# Designing a nanobody against FliT

The target is the flagellar protein FliT from Dechloromonas, possibly just one domain of it.

Target sequence: MQTDSVLSEIDHLTLKMRDLARSEDWDALTLLENARRTLLVKIDAKAVRAPNNQALVQKIVSNNETIMHLAQNRKEDIGLLLGAFGGPNTEN

Starting nanobody, numbered sequentially: QVQLQESGGGLVQAGGSLRLSCVASGRITDGNLMVWFRQAPGKERKFVAAIYEDDTKYAESVKGRFTISRDNAKNTVHLQMNSLKPEDTAVYYCHSATVYSDDSYWGKGTQVTVSS

Computed backbone of the complex, before any changes:
């Protein structure tokens, strides 16, 4: 299937969400988060761990961390967690 | 390059309605995030409404009174504003962001004035 295309779309959405967070456009960011969540349901864990996808996955994770940091500094209550990438506890 | 042009602003009495339009010179699609902002004199720009694909979001102050819609065939986004209040007085701006690139565009704005 088109798992690499789904990851690329998630990357594009995450990057645009980061830009919206930097400009403090939190309401518009929520629309993109909803769209991203729909795509995350389609992601296979094998695809996330595939060697060819590691640079893209790291870019997504890094940009999501930036979004979460900006949201915490502004005390915004935004559901930005990417649990699908590693389940309920992805920290290592 | 996309250019955005707003229209439909004007002077209206409180309780009235206006319909704003934002026409894009280039093609807009469901993959474009379209946002209306407004800015009253001396105030920061504030979010009004947004549409992405089939999903919409409204500022709490306009929920139930304003409706955003998109007509991709005409490259146009609309903002239907009902039950207008003096506090809705502002310059209204249309904004487009393309998800697959860094491109974003602003219109020049249209004045809405609501008299009491």
């Amino acid at each position: 299937m088109q798992t690499d295309s789904v990851l690329s779309e998630i990357d594009h959405l995450t990057l645009k969400m980061r830009d919206l967070a930097r400009s403090e456009d939190w309401d518009a960011l929520t629309l993109l988060e909803n769209a991203r969540r729909t795509l995350l349901v389609k992601i296979d864990a094998k695809a996330v761990r595939a060697p060819n996808n590691q640079a893209l996955v790291q870019k997504i994770v890094s940009n999501n961390e930036t979004i979460m940091h900006l949201a915490q500094n502004r005390k915004e209550d935004i559901g930005l967690l990417l649990g699908a990438f590693g389940g309920p506890n992805t920290e290592n | 390059q996309v250019q955005l042009q707003e229209s439909g602003g004007g002077l209206v009495q409180a309780g009235g309605s206006l319909r704003l339009s934002c026409v894009a010179s280039g093609r807009i699609t469901d993959g474009n995030l379209m946002v209306w902002f407004r800015q009253a004199p001396g105030k920061e720009r504030k979010f009004v409404a947004a549409i992405y694909e089939d999903d919409t979001k409204y500022a709490e102050s306009v929920k139930g009174r304003f409706t955003i819609s998109r007509d991709n065939a005409k490259n146009t986004v609309h903002l239907q504003m009902n039950s207008l209040k003096p506090e809705d007085t502002a310059v209204y701006y249309c904004h487009s962001a393309t998800v697959y690139s860094d491109d974003s565009y602003w219109g020049k704005g249209t004045q809405v004035t609501v008299s009491s």

All structures here are generated by computer, and their binding effects are predicted rather than measured.

## CDR2 and the surface around target Leu31

Q: Can you check whether p.Ala50Ile + p.Tyr52Leu + p.Asp55Pro gives FliT a stronger predicted partner than the starting design, our reference? Binder Ala50 grazes target Leu31, Tyr52 packs against target Leu13, Leu31, Leu32 and Ala35, and Asp55 touches Leu31 and hydrogen-bonds to target Asn34.

A: No, a far weaker one is predicted. No reliable complex emerges, and the three substitutions cannot be judged separately.

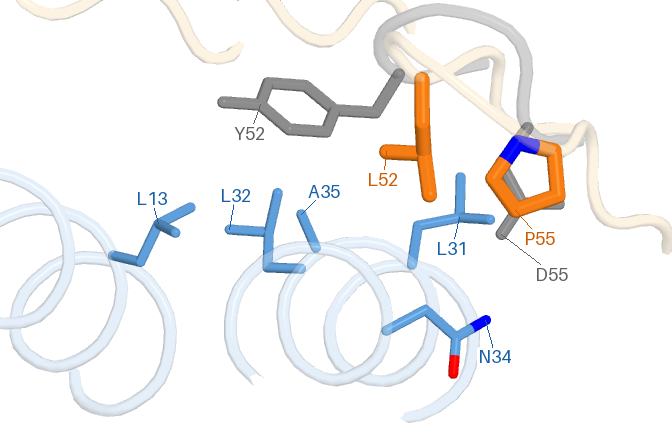
Binder p.Tyr52Leu + p.Asp55Pro laid onto the reference pose near target Leu13, Leu31 and Asn34, with old side chains gray, new ones orange and target residues blue. Dashes in these pictures mark polar contacts in a single prediction; a bond that most other predictions lack is treated as absent in the text.

Q: Is p.Val35Ala + p.Ile51Thr + p.Asp55Gly an upgrade? Binder Val35 brushes target Ala28, Ile51 brushes target Leu31, and Asp55 holds Leu31 and Asn34.

A: No, a predicted downgrade. The hydrogen bond to Asn34 disappears, and binder Leu33 and Val99 lose target Leu20 and Leu13, respectively. Three smaller side chains may leave the interface underfilled.

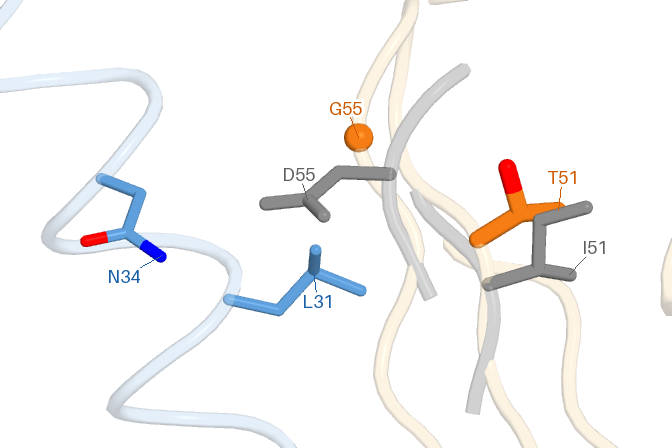
p.Asp55Gly + p.Ile51Thr beside target Leu31 and Asn34.

Q: Is the nanobody predicted to bind better with p.Tyr52Val? The tyrosine lies against three target leucines and Ala35.

A: No, much worse in the model, which finds no convincing pose. Valine is hydrophobic but probably too short to cover this patch.

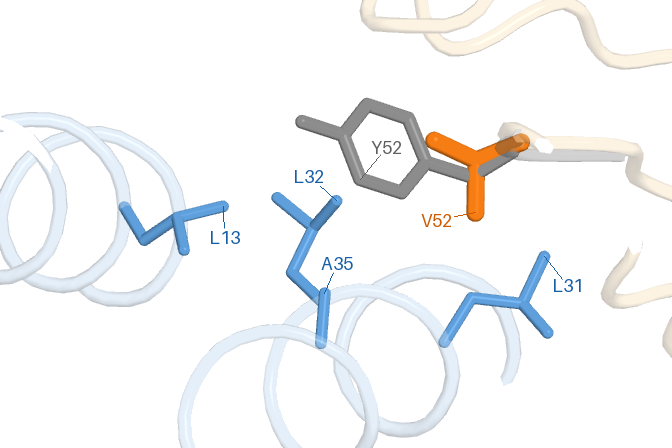
p.Tyr52Val on the reference pose, with target Leu13, Leu31, Leu32 and Ala35.

Q: How would you describe the impact of p.Lys57Tyr? The lysine packs on target Asp27 and Leu31 and forms a salt bridge with Asp27.

A: Strongly negative, the prediction says, with no dependable pose. A neutral ring cannot replace the salt bridge, which may explain the loss.

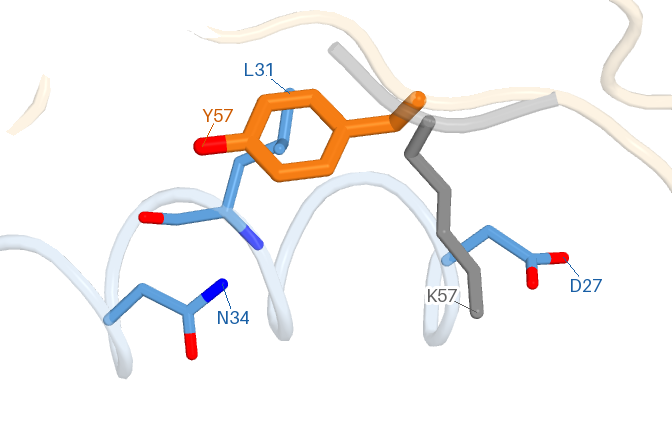
p.Lys57Tyr on the reference pose, near target Asp27, Leu31 and Asn34.

Q: Is p.Lys57Ser, replacing that same partner of target Asp27, predicted to make a stronger binder than the reference?

A: No, a much weaker one is expected, again without a settled pose. Large and small neutral residues both fare badly, pointing to a need for positive charge.

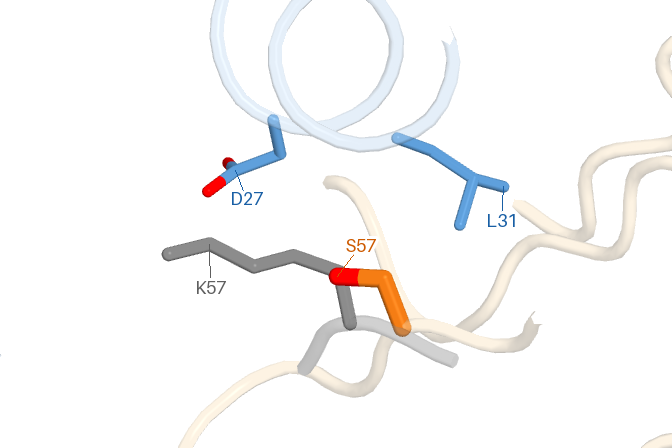
p.Lys57Ser with target Asp27 and Leu31.

## Across the three CDR loops

Q: Is p.Glu53Phe + p.Lys57Tyr + p.Tyr100Trp an upgrade? Binder Glu53 sits near the like-charged target Glu9, and Lys57 pairs with target Asp27. Tyr100 hydrogen-bonds to Glu9 and packs against it and target His12.

A: No, a large computed downgrade with no credible pose. Since p.Lys57Tyr does this alone, we learn little about its companions.

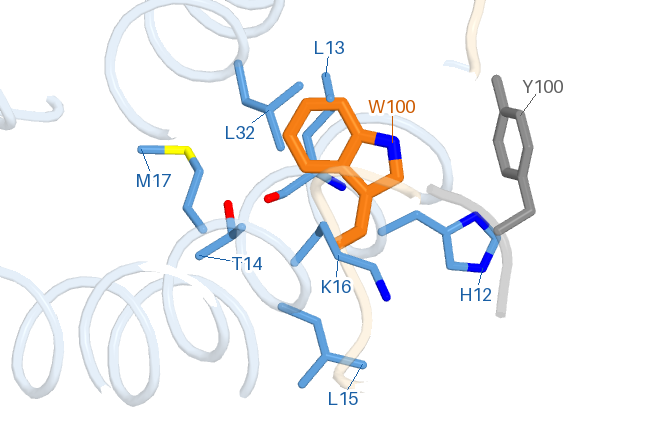
p.Tyr100Trp on the reference pose, near target His12, Leu13 and Lys16.

Q: Does modelled binding improve with p.Val35Ile + p.Asp55Gly + p.Tyr100Phe? Binder Val35 skims target Ala28, Asp55 contacts target Leu31 and Asn34, and Tyr100 contacts target Glu9 and His12.

A: No, it is predicted to stay about the same. Phe100 keeps His12, but the hydrogen bonds to Glu9 and Asn34 go, as does binder Lys57's packing on Leu31. Neither bond appears essential, and Gly55 alone may not explain its earlier setback.

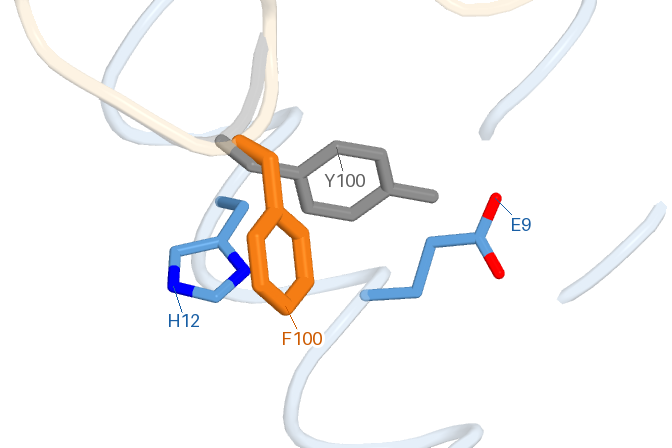
p.Tyr100Phe beside target Glu9 and His12.

Q: What is the impact of p.Leu33Tyr + p.Lys57Asn + p.Tyr100Leu? Binder Leu33 rests on target Leu20 and Ala28, Lys57 on target Asp27 and Leu31, and Tyr100 on target Glu9 and His12.

A: Very negative in the model, which cannot place the binder with confidence. Losing the charge at 57 could be enough to explain it.

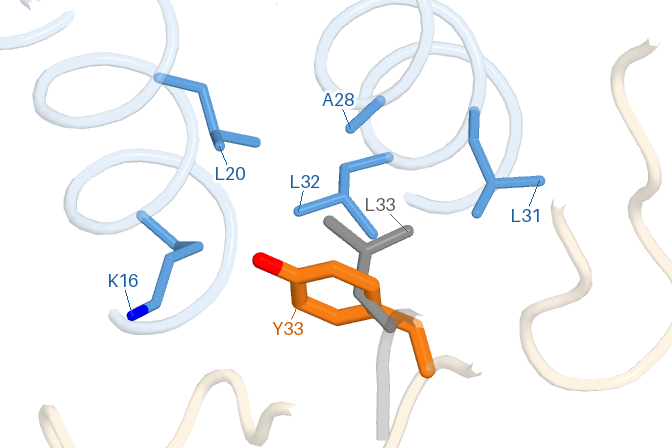
p.Leu33Tyr among target Leu20, Ala28, Leu31 and Leu32.

Q: Could you check whether p.Tyr52Leu alone is expected to give FliT a stronger partner? It replaces the ring covering target Leu13, Leu31, Leu32 and Ala35.

A: No, a far weaker predicted partner, with no reliable pose. Leucine is longer than valine but still lacks the broad, flat face this patch seems to need.

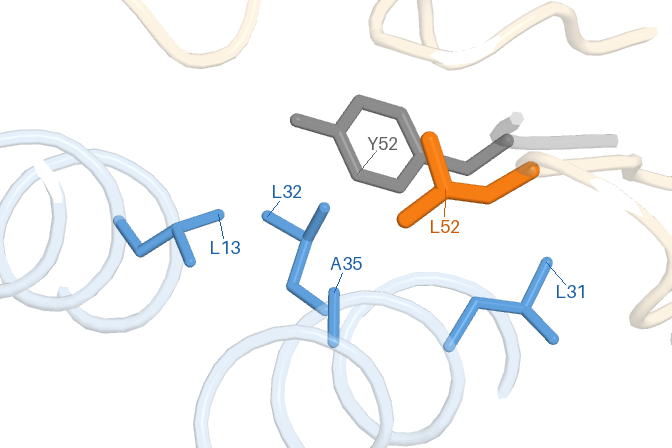
p.Tyr52Leu with target Leu13, Leu31, Leu32 and Ala35.

Q: Is p.Asp102Ser an upgrade? The binder's aspartate lies near another negative charge, target Asp19.

A: No, more of a sidegrade by prediction. Serine removes the like-charge pairing and just brushes target Lys16, so the repulsion was probably minor.

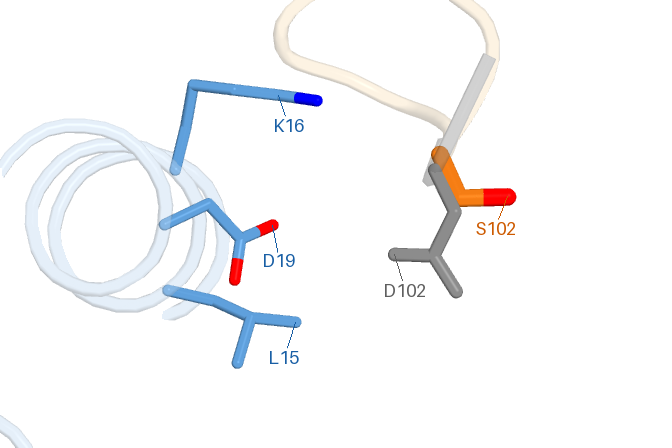
p.Asp102Ser near target Leu15, Lys16 and Asp19.

Q: Is the nanobody expected to bind better with p.Leu33Glu + p.Ala50Ser + p.Tyr100Thr? Binder Leu33 touches target Leu20 and Ala28, Ala50 grazes target Leu31, and Tyr100 meets target Glu9 and His12.

A: No, modelled binding is far worse and the pose is uncertain. Polar groups facing a hydrophobic surface may be costly, though none is tested alone.

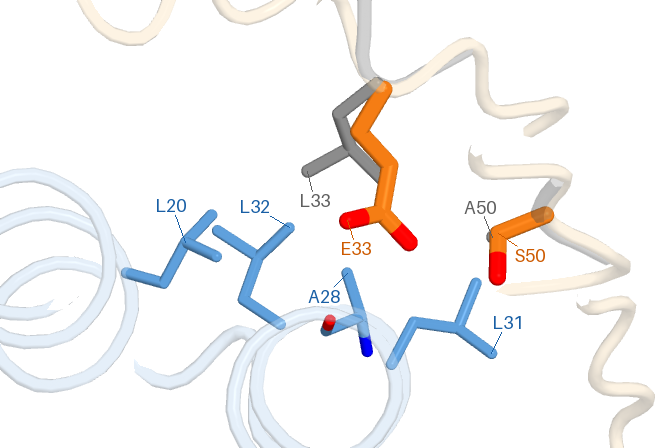
p.Leu33Glu + p.Ala50Ser on the reference pose, near target Leu20, Ala28 and Leu31.

Q: How does p.Ala50Met + p.Tyr100Thr + p.Asp103Glu affect computed binding? Binder Ala50 lightly touches target Leu31, Tyr100 leans on target Glu9 and His12, and Asp103 has no lasting contact.

A: Very negatively, by prediction, leaving no trustworthy pose. Methionine may crowd position 50, or threonine may cover too little of His12.

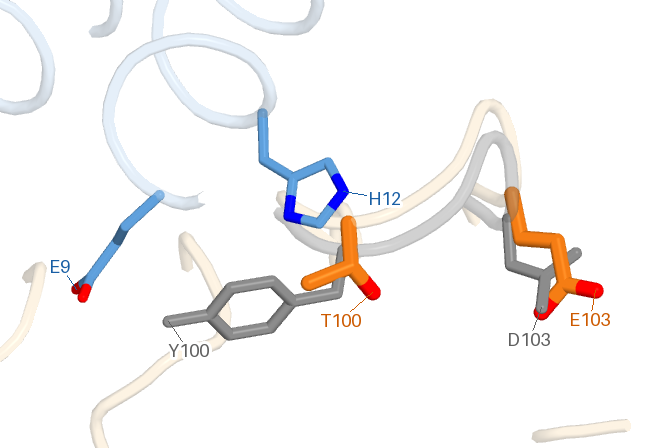
p.Tyr100Thr + p.Asp103Glu on the reference pose, with target Glu9 and His12.

Q: Does p.Tyr52Trp, enlarging the ring on the target's leucine patch, make a stronger predicted partner?

A: No, a much weaker one is computed, without a convincing pose. With both smaller and larger replacements faring badly, the site seems to fit tyrosine's shape closely.

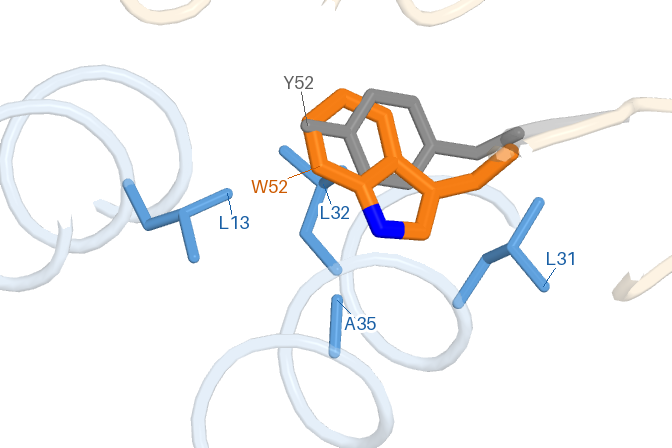
p.Tyr52Trp with target Leu13, Leu31, Leu32 and Ala35.

Q: Is p.Gly31Tyr + p.Glu53Lys + p.Lys57Arg an upgrade? Binder Gly31 makes no steady contact, Glu53 faces target Glu9, and Lys57 contacts target Asp27 and Leu31.

A: Yes, a predicted upgrade, and it becomes the reference. Tyr31 packs on Glu9, Lys53 forms a salt bridge with it, and Arg57 keeps the Asp27 bridge while adding target Thr30. Binder Leu33 loses target Leu20, and Asp55 loosens from target Leu31 and Asn34. Better charge matching plausibly helps, but the three share the credit.

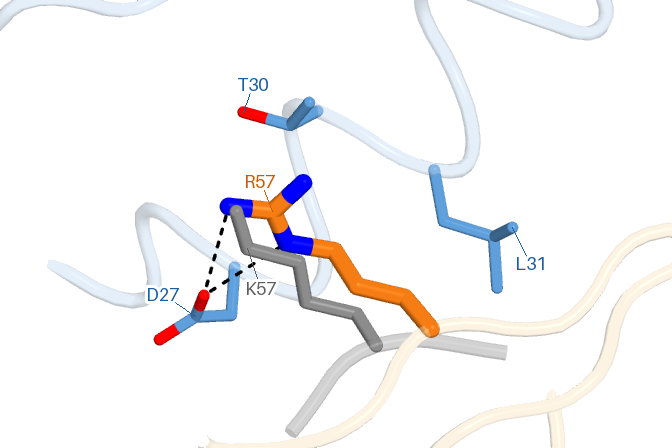
p.Lys57Arg with target Asp27, Thr30 and Leu31.

## CDR3 and its neighbors along the target helices

Q: Does predicted binding improve with p.Tyr52Leu + p.Ser101Lys + p.Asp102Phe? Binder Tyr52 covers the leucine patch, Ser101's backbone hydrogen-bonds to target Lys16, and Asp102 lies near target Asp19.

A: No, it is expected to be far worse, and no firm pose emerges. Losing Tyr52 probably suffices, as it did in the starting design.

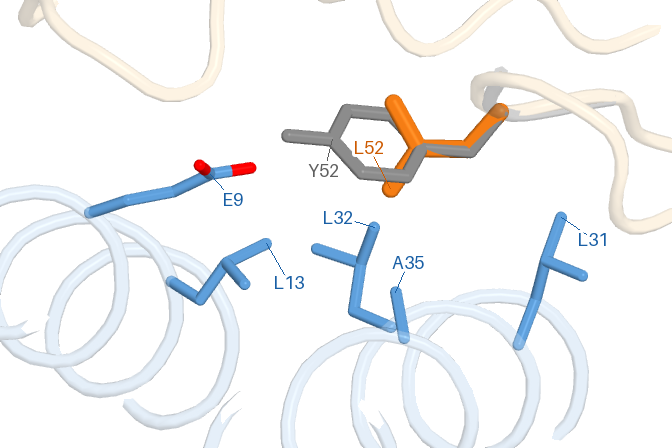
p.Tyr52Leu on the reference pose, near target Glu9, Leu13, Leu31 and Leu32.

Q: What impact does p.Tyr100Arg have? The tyrosine now packs on target Glu9 and His12.

A: A negligible one, most likely, according to the model. Arginine keeps His12 but forms no salt bridge with Glu9. Binder Phe37 gains target Asp25 while Arg57 loses target Leu31. A long side chain can apparently stand in for the ring.

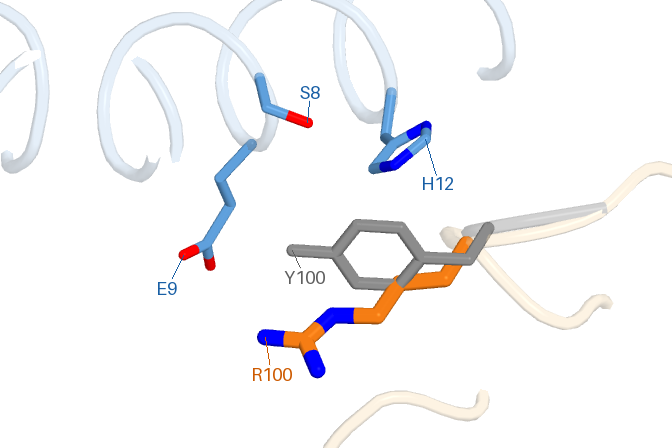
p.Tyr100Arg near target Ser8, Glu9 and His12.

Q: Can you check whether p.Val99Ile is expected to give FliT a stronger partner? The valine sits against target His12 and Leu13.

A: Yes, a stronger one is predicted, and it is the new reference. Isoleucine touches the same pair, while binder Tyr52 gains a hydrogen bond to target Glu9 and Tyr100 stops packing on it. The extra carbon may fill the site more snugly.

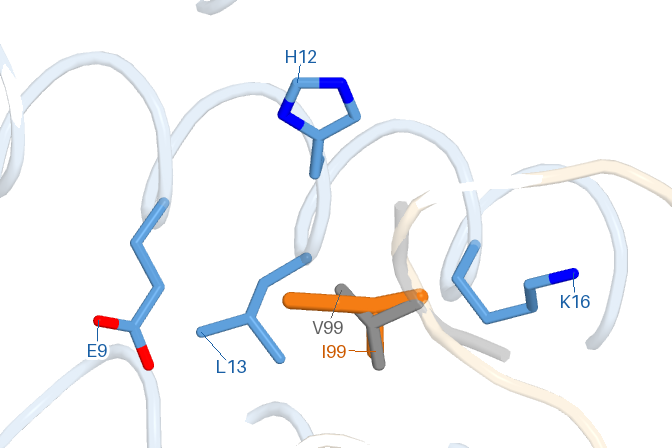
p.Val99Ile among target Glu9, His12, Leu13 and Lys16.

Q: Is p.Asp55Phe + p.Thr98Pro + p.Tyr100Phe an upgrade? Binder Asp55 now only skims target Leu31, Asn34 and Ala35, Thr98 grazes target Lys16, and Tyr100 rests on target His12.

A: Yes, a computed upgrade that becomes the reference. Phe55 packs on target Leu31, Asn34, Ala35 and Thr38, Pro98's backbone hydrogen-bonds to Lys16, and Phe100 touches His12 and target Glu9. Binder Ala97 also meets Lys16, Asp102 no longer lies close to target Asp19, and Tyr52 loses Leu31. Wider helix coverage and a stiffer CDR3 may both contribute, though neither is isolated.

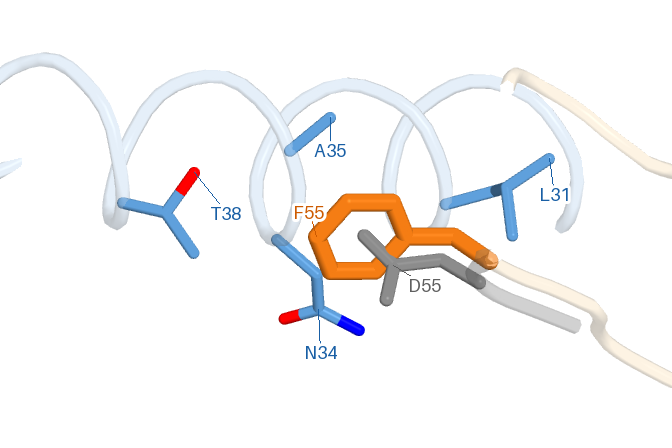
p.Asp55Phe against target Leu31, Asn34, Ala35 and Thr38.

Q: Is the nanobody predicted to bind better with p.Ile99Lys + p.Phe100Trp + p.Asp103Gly? Binder Ile99 contacts target His12 and Leu13, Phe100 contacts target Glu9 and His12, and Asp103 brushes target Lys16.

A: No, far worse by prediction. Lys99 and Trp100 keep only His12, and binder Ser101 loses its bond to Lys16, although Leu33 regains target Leu20. A charge beside hydrophobic Leu13 is one plausible cause among the three changes.

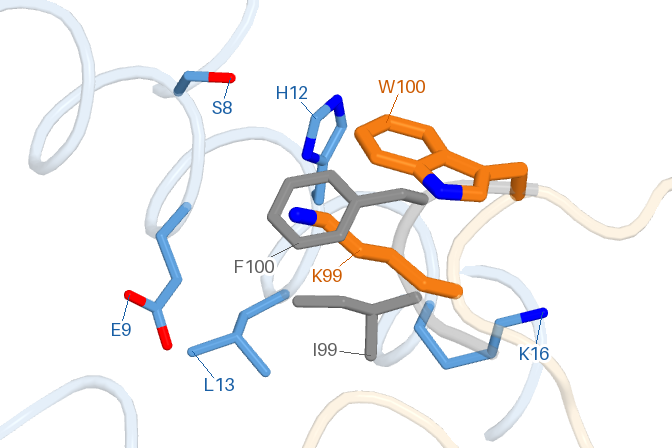
p.Ile99Lys + p.Phe100Trp near target Glu9, His12, Leu13 and Lys16.

## What FliT wants from a binder

The best design carries p.Gly31Tyr + p.Glu53Lys + p.Asp55Phe + p.Lys57Arg + p.Thr98Pro + p.Val99Ile + p.Tyr100Phe. It is predicted to bind far better than the start, with a confidently modelled interface.

Final sequence: QVQLQESGGGLVQAGGSLRLSCVASGRITDYNLMVWFRQAPGKERKFVAAIYKDFTRYAESVKGRFTISRDNAKNTVHLQMNSLKPEDTAVYYCHSAPIFSDDSYWGKGTQVTVSS

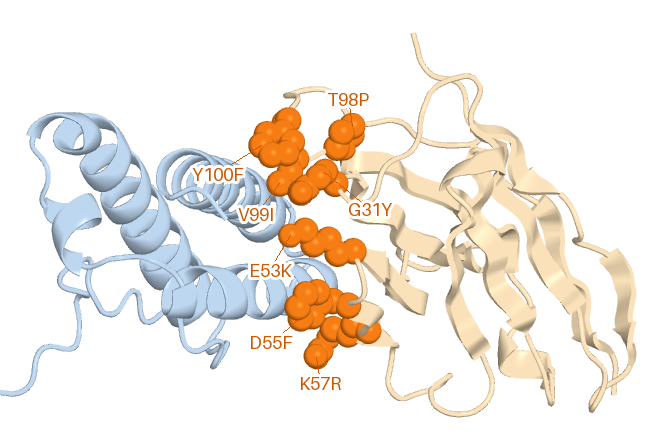
The final complex, with FliT pale blue, the nanobody pale orange and substituted side chains as orange spheres.

The predictions favor a hydrophobic center: binder Tyr52 on target Leu13, Leu32 and Ala35, and Ile99 on target His12 and Leu13. Around it, they favor positive charges facing the target's acids. Arginine or lysine at 57 pairs with Asp27, Lys53 with Glu9, and framework Arg45 with Asp25.

The favored design also places binder Phe55 along the target helix from Leu31 to Thr38, Tyr31 on target Glu9, and the backbone of Pro98 and Ser101 against target Lys16. Its substitutions at 31, 53, 55 and 98 are supported only as parts of combinations. Position 100 tolerates tyrosine, phenylalanine or arginine against target His12.

Above all, the predictions argue against replacing Tyr52 or removing the positive charge at 57. More tentatively, they discourage charged residues at 33 and 99 and extra bulk at 50.